Client: The target is Osmotically-inducible protein Y from Betaproteobacteria: MRMLPTLIAALATLVFTGAQAQQPNDGSAPETSAFKGLDKNNDGSLSPAEVAGNKEIAKRFKAFDANKDGKLQEPEYLKAAQDNTKRVAADSAITTKVKSGLLFAKGIPSTAISVETYEGRVQLSGFVENKDQIATAGKIAGDVSSVKKVQNDLKVK

My starting minibinder is: QDLEEFLDEIEAIFAELAEDLSKKVEKARKEGNERKVKQAIKLLDALDKAYKEIRKEMRFLMINQ

Where does it sit?

Consultant: Its two helices lie along a target helix. Binder Phe6, Ile10, Phe14, Leu17 and Ile54 cover the stretch from target Thr85 to Lys97. Further along, binder Leu43 meets target Lys99 and Ser100, while binder Lys24, Lys36 and Ala40 surround target Phe104. All structures and binding effects here are computed predictions, not measurements.

Client: I'm worried that editing the binder with L17Y+R59V+I63M might wreck binding. Should I be?

Consultant: Yes, predicted binding worsens sharply. Binder Tyr17 gains hydrogen bonds to target Ser100 and the Thr96 backbone, but leaves target Ala93. Binder Met63 loses isoleucine's contacts with target Pro30 through Ser33, and the pose shifts. The new bonds may not repay the lost packing.

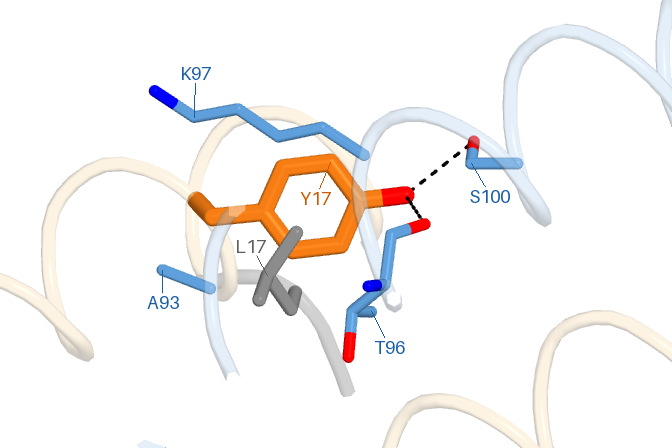
L17Y beside target Ala93, Thr96 and Ser100, with the old side chain gray, the new orange and the target blue. Only one of the repeated predictions is pictured each time, with dashes for its possible hydrogen bonds; some don't hold up in repeat predictions, and the text doesn't count them.

Client: Classify the effect of K36H+L43P+E53N on binding.

Consultant: Greatly decreased, in the prediction, with no reliable placement. Proline probably disrupts the second helix where binder Leu43 rests against target Lys99 and Ser100, though the other edits could contribute.

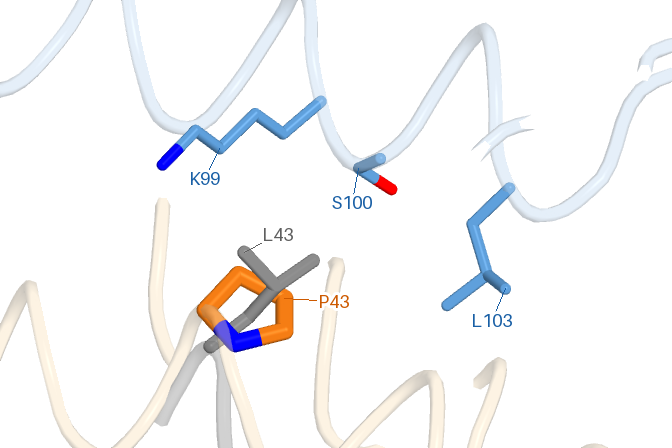
L43P laid onto the parent's pose, near target Lys99, Ser100 and Leu103.

Client: Tell me if E19D+D48Q+R59Y compromises binding.

Consultant: No, predicted binding is about the same, so the parent stays. Binder Gln48 loses aspartate's contact with target Ile8, while binder Tyr59 finds target Gln23. Gains and losses may cancel in the shifted pose.

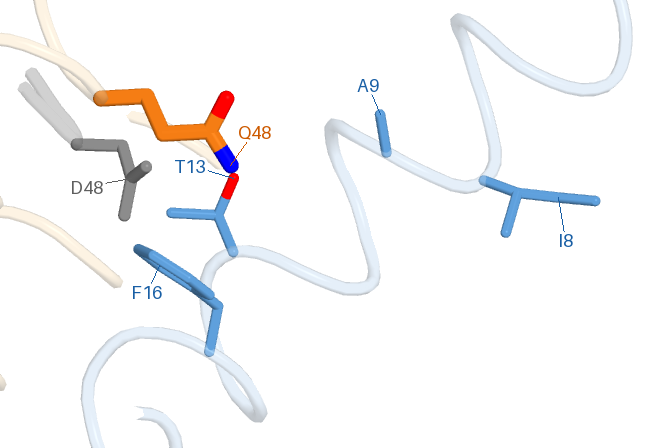
D48Q with target Ile8, Ala9, Thr13 and Phe16.

Client: Should I worry about E11R+V25M+R29E?

Consultant: Yes, binding is predicted to be far weaker, with no dependable pose. In the parent, Glu11 only grazes target Leu4 and the other two positions make no lasting contact, so the contacts don't explain this.

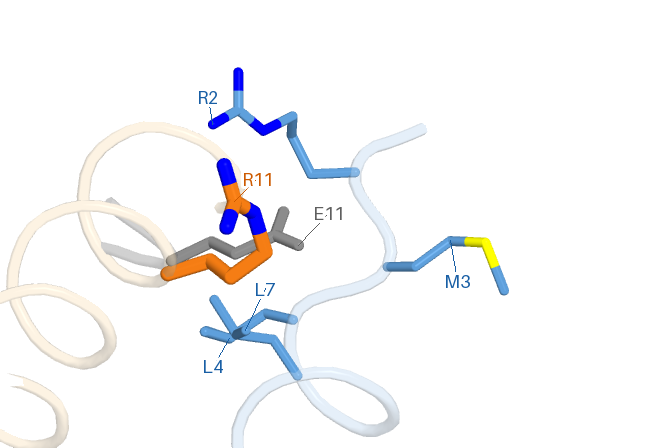
E11R overlaid on the parent's pose, near target Met3, Leu4 and Leu7.

Client: Does R29E+Q39H+L44V leave binding increased, decreased or unchanged?

Consultant: Heavily decreased, as modelled, and the placement is uncertain. Of these binder positions, only Gln39 has steady partners, target Leu103 and Thr111. Histidine may fit poorly there, but R29E also appears in the previous mutant.

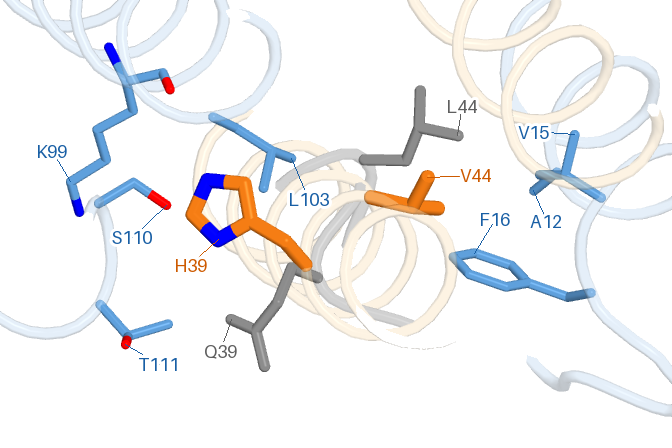
L44V and Q39H on the parent's pose, with target Phe16, Leu103 and Thr111.

Client: Does E11I+I13M+F60A compromise binding?

Consultant: Yes, predicted binding suffers badly. Binder Met13 reaches target Ala89 and Ala93, but removing the binder's Phe60 ring gives up target Ala29 and Ala34, and the pose moves. Alanine may be too short to bridge that gap.

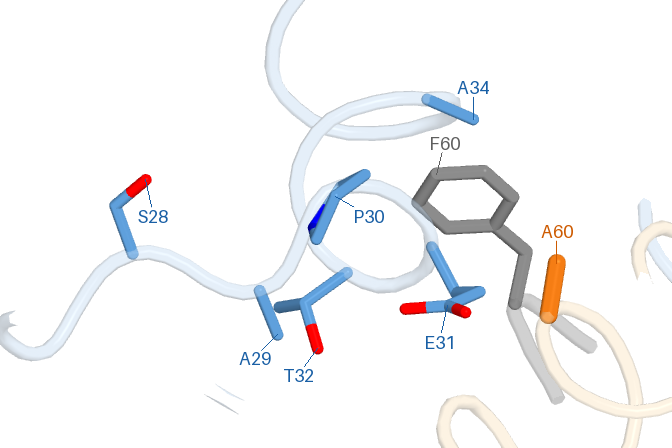
F60A with target Ala29, Pro30 and Ala34.

Client: Could L17K+A28G+Q65R wreck binding?

Consultant: Yes, a steep loss is predicted, without a trustworthy pose. Binder Leu17 normally lies against target Ala93, Thr96 and Lys97. Lysine plausibly spoils that nonpolar packing and brings like charges together, while glycine may loosen the helix.

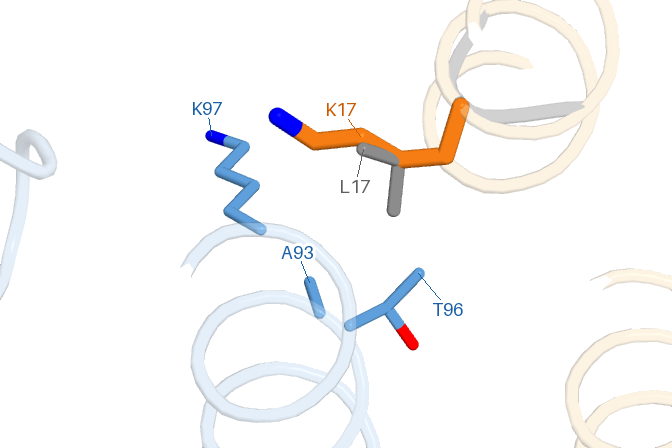
L17K placed on the parent's pose, beside target Ala93, Thr96 and Lys97.

Client: How would you classify L3M+L43Q+I54H?

Consultant: Predicted binding is much decreased, and the docking is unresolved. In the parent, Leu43 meets target Lys99 and Ser100, and binder Ile54 covers target Thr85 and Ala89. More polar replacements are probably costlier to bury.

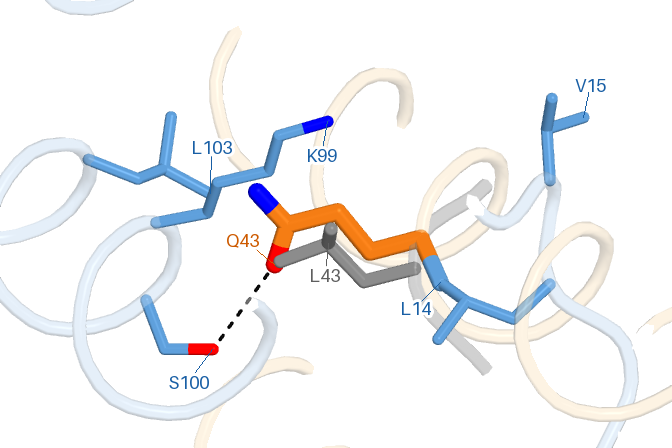
L43Q with target Lys99, Ser100 and Leu103.

Client: Tell me whether L21Y+D45M+R59I harms binding.

Consultant: It does, severely, in the prediction, and no clear pose emerges. Binder Leu21 skims target Thr96, Ser100 and Phe104, whereas the other two positions lack stable contacts. Tyrosine might crowd that space.

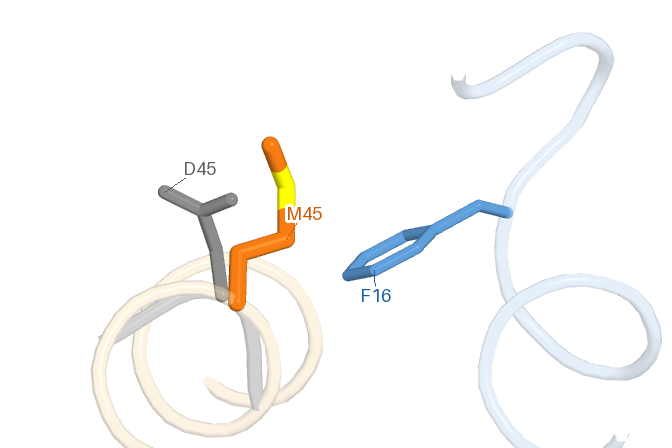
D45M laid onto the parent's pose, near target Phe16.

Client: I'm uneasy about K24E+R29N+L61R. Should I be?

Consultant: Yes, expected binding falls a long way, with no settled placement. The parent's Lys24 hydrogen-bonds to target Ser100 and leans on target Phe104, while its Leu61 touches target Leu78 and Ala81. Reversing one charge and adding another at a nonpolar patch could disturb both ends.

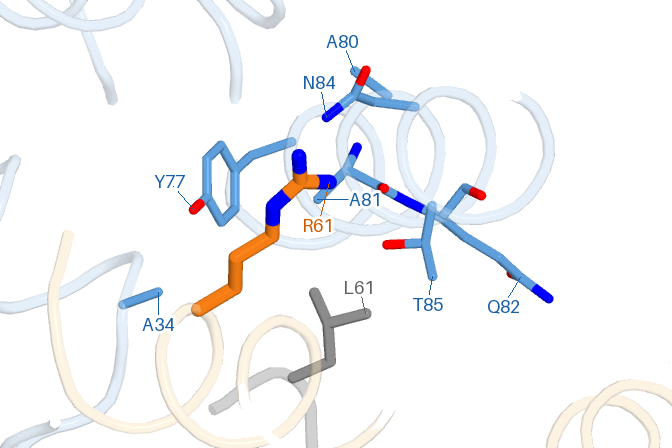
L61R on the parent's pose, near target Tyr77, Ala81 and Gln82.

Client: Classify F6I+K24S+E53Q for me.

Consultant: Essentially unchanged in predicted binding, so the parent stays. Binder Ile6 keeps target Lys86 but not Thr85. Binder Ser24 still touches target Phe104 without bonding to target Ser100, suggesting that this hydrogen bond is dispensable.

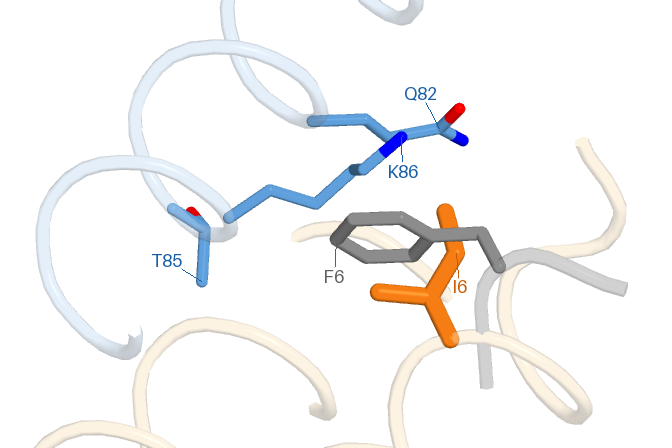
F6I with target Gln82, Thr85 and Lys86.

Client: Is binding compromised by E11R+A15K+I41T?

Consultant: It isn't; it is predicted to strengthen, and this mutant becomes the parent. Binder Glu11 and Ala15 only brush target Leu4 beforehand, and no new side chain holds a contact. The benefit may be indirect: the pose shifts, bringing binder Glu57, Met58 and Phe60 against target Phe16, Gln82 and Ala19, respectively. No single edit can take the credit.

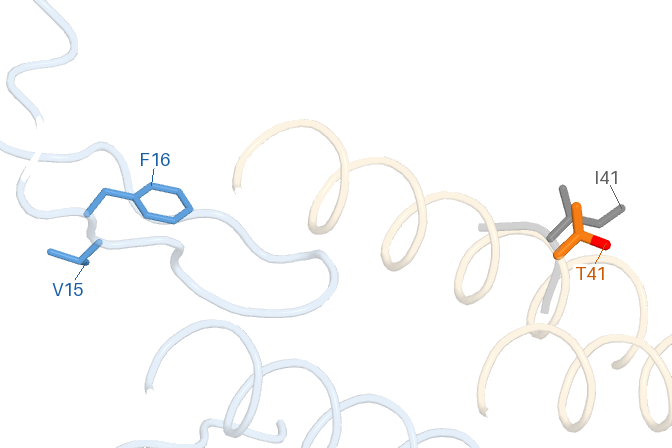
I41T with target Val15 and Phe16.

Client: Should I fear for binding with F14Y+L17K+E57D?

Consultant: Yes, it is predicted to drop far below the new parent's, with no reliable pose. Binder Phe14 and Leu17 cover target Ala89 and Ala93, whose methyl groups offer nothing to a hydroxyl or a charge. Shortening binder Glu57 may also cost its contact with target Phe16.

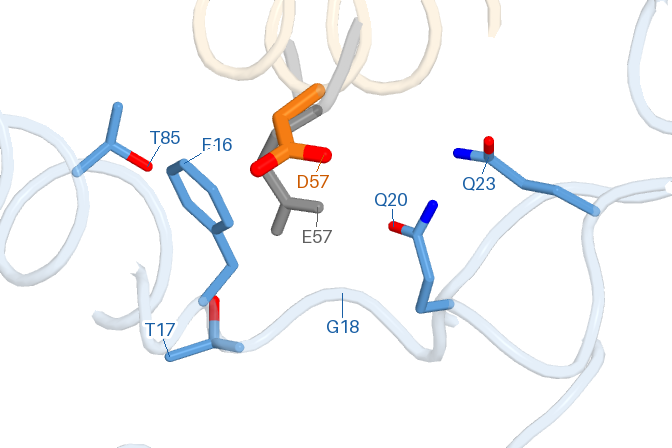
E57D overlaid on the parent's pose, near target Phe16 and Gln20.

Client: Increased, decreased or unchanged for L43Q+E57N+F60D?

Consultant: Strongly decreased, by prediction, and the pose is indeterminate. Binder Leu43 again turns polar, and binder Phe60, which spreads over target residues including Ala19, Pro30 and Ala34, becomes a small acid. Both edits probably sacrifice hydrophobic packing.

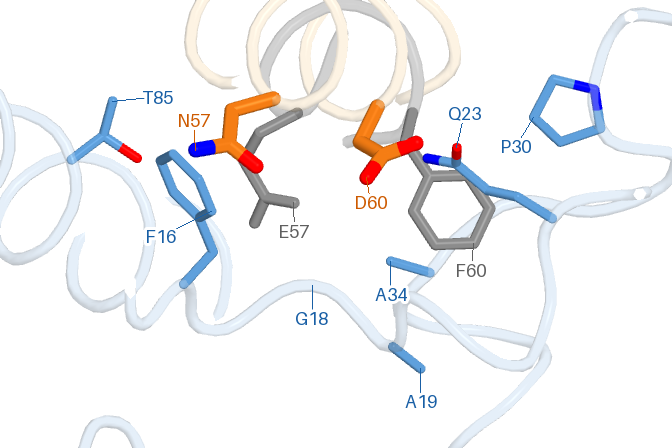
F60D and E57N on the parent's pose, with target Phe16, Ala19 and Pro30.

Client: Tell me if K24R+E53P+I63A weakens binding.

Consultant: Yes, modelled binding is far poorer. Binder Arg24 preserves lysine's contacts with target Ser100 and Phe104, so suspicion falls elsewhere. Binder Pro53 loses target Leu14 and Phe16 and may kink the helix, while binder Ala63 lets go of target Pro30, Thr32 and Ser33.

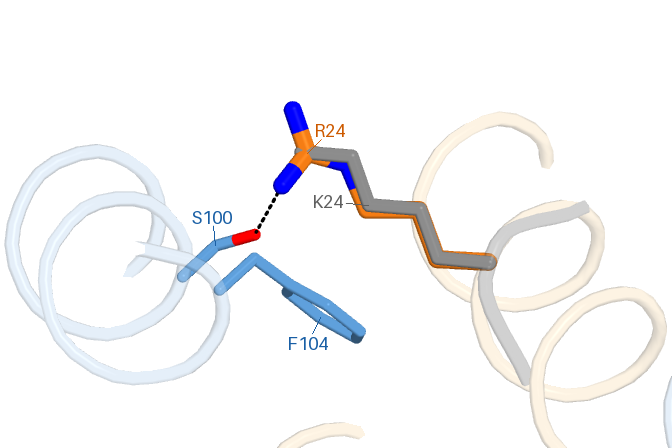
K24R beside target Ser100 and Phe104, with the parent laid onto the new pose.

Client: Might K36R+Q39N+L43G ruin binding?

Consultant: Yes, a large decline is predicted, with no convincing placement. Glycine removes the binder side chain facing target Lys99 and Ser100 and likely destabilizes the helix. The shorter binder Asn39 may also fall short of target Leu103 and Thr111.

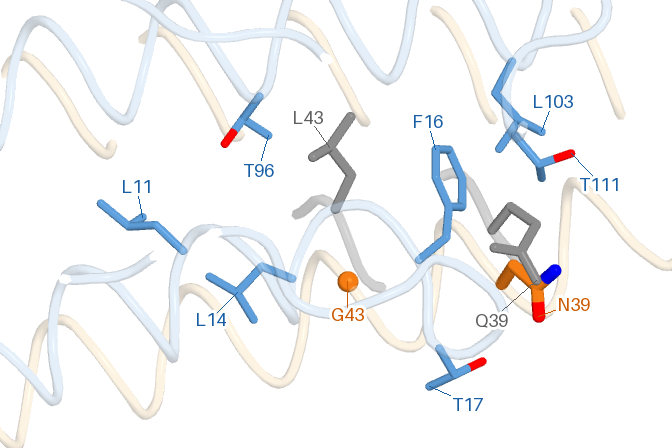
L43G and Q39N with target Thr96, Leu103 and Thr111.

Client: Which way does I13L+Q39M+I54D move binding?

Consultant: Sharply down, in the prediction, leaving the pose uncertain. Binder Ile54 nestles among target Phe16, Thr85, Val88 and Ala89. Burying aspartate in that mostly nonpolar pocket is a likely cause.

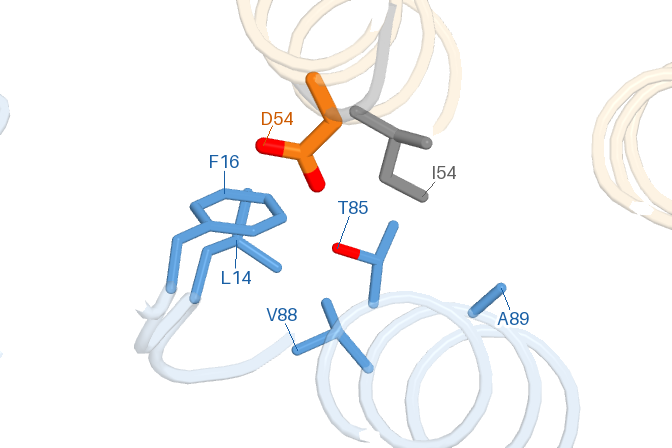
I54D placed on the parent's pose, among target Phe16, Thr85, Val88 and Ala89.

Client: Does F6L+R35E+A40G compromise binding?

Consultant: It doesn't; predicted binding improves, and these edits are kept. Binder Leu6 retains target Lys86 but not Thr85, binder Glu35 drops arginine's faint contacts, and binder Gly40 leaves target Phe104. Meanwhile, binder Leu21 settles against that ring, and binder Leu3 and Lys42 reach target Gln82 and Leu7. Smaller side chains may let their neighbors approach, though the edits aren't separated.

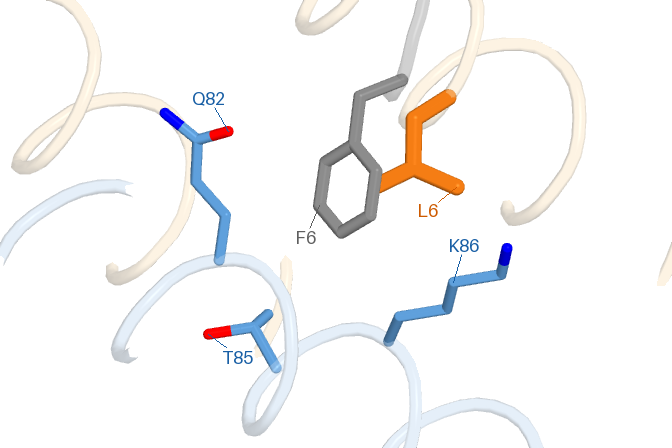
F6L with target Gln82, Thr85 and Lys86.

Client: Which design comes out best overall?

Consultant: The one carrying E11R+A15K+I41T and F6L+R35E+A40G, with a confidently modelled interface and better predicted binding than the start: QDLEELLDEIRAIFKELAEDLSKKVEKARKEGNEEKVKQGTKLLDALDKAYKEIRKEMRFLMINQ

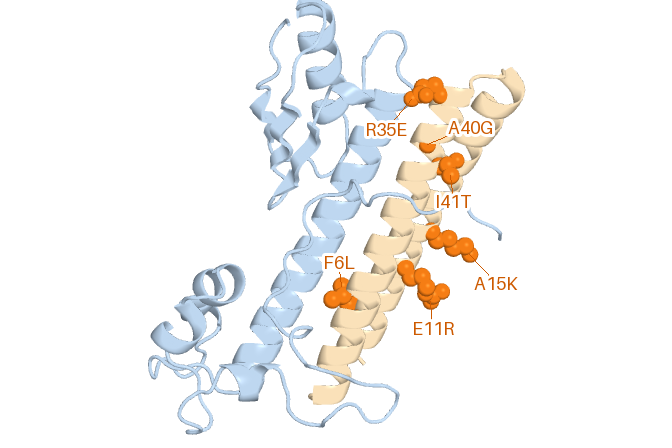
The final complex, with the target pale blue, the binder pale orange and side chains differing from the start as orange spheres.

Client: So what does this target want from a binder?

Consultant: The predictions favor a hydrophobic stripe on two intact helices. Binder Ile10, Phe14 and Leu17 cover target Ala89 and Ala93, binder Leu43 and Leu47 meet target Thr96, and binder Ile54 sits between target Phe16 and Val88. At one end, binder Leu21, Lys24 and Lys36 flank target Phe104. At the other, bulky nonpolar binder Phe60 and Leu61 cover target Ala19, and binder Glu57 hydrogen-bonds to the backbone of target Gln20.

They tolerate an aliphatic residue at binder position 6, serine at 24 and glycine at 40. They disfavor polar or charged replacements at 17, 43, 54 and 61, small residues at 60, glycine at 43 and proline within the second helix. Because the edits come in groups, each preference is an inference, best supported at binder Leu17, Leu43, Ile54 and Phe60, where different replacements repeatedly accompany large predicted losses.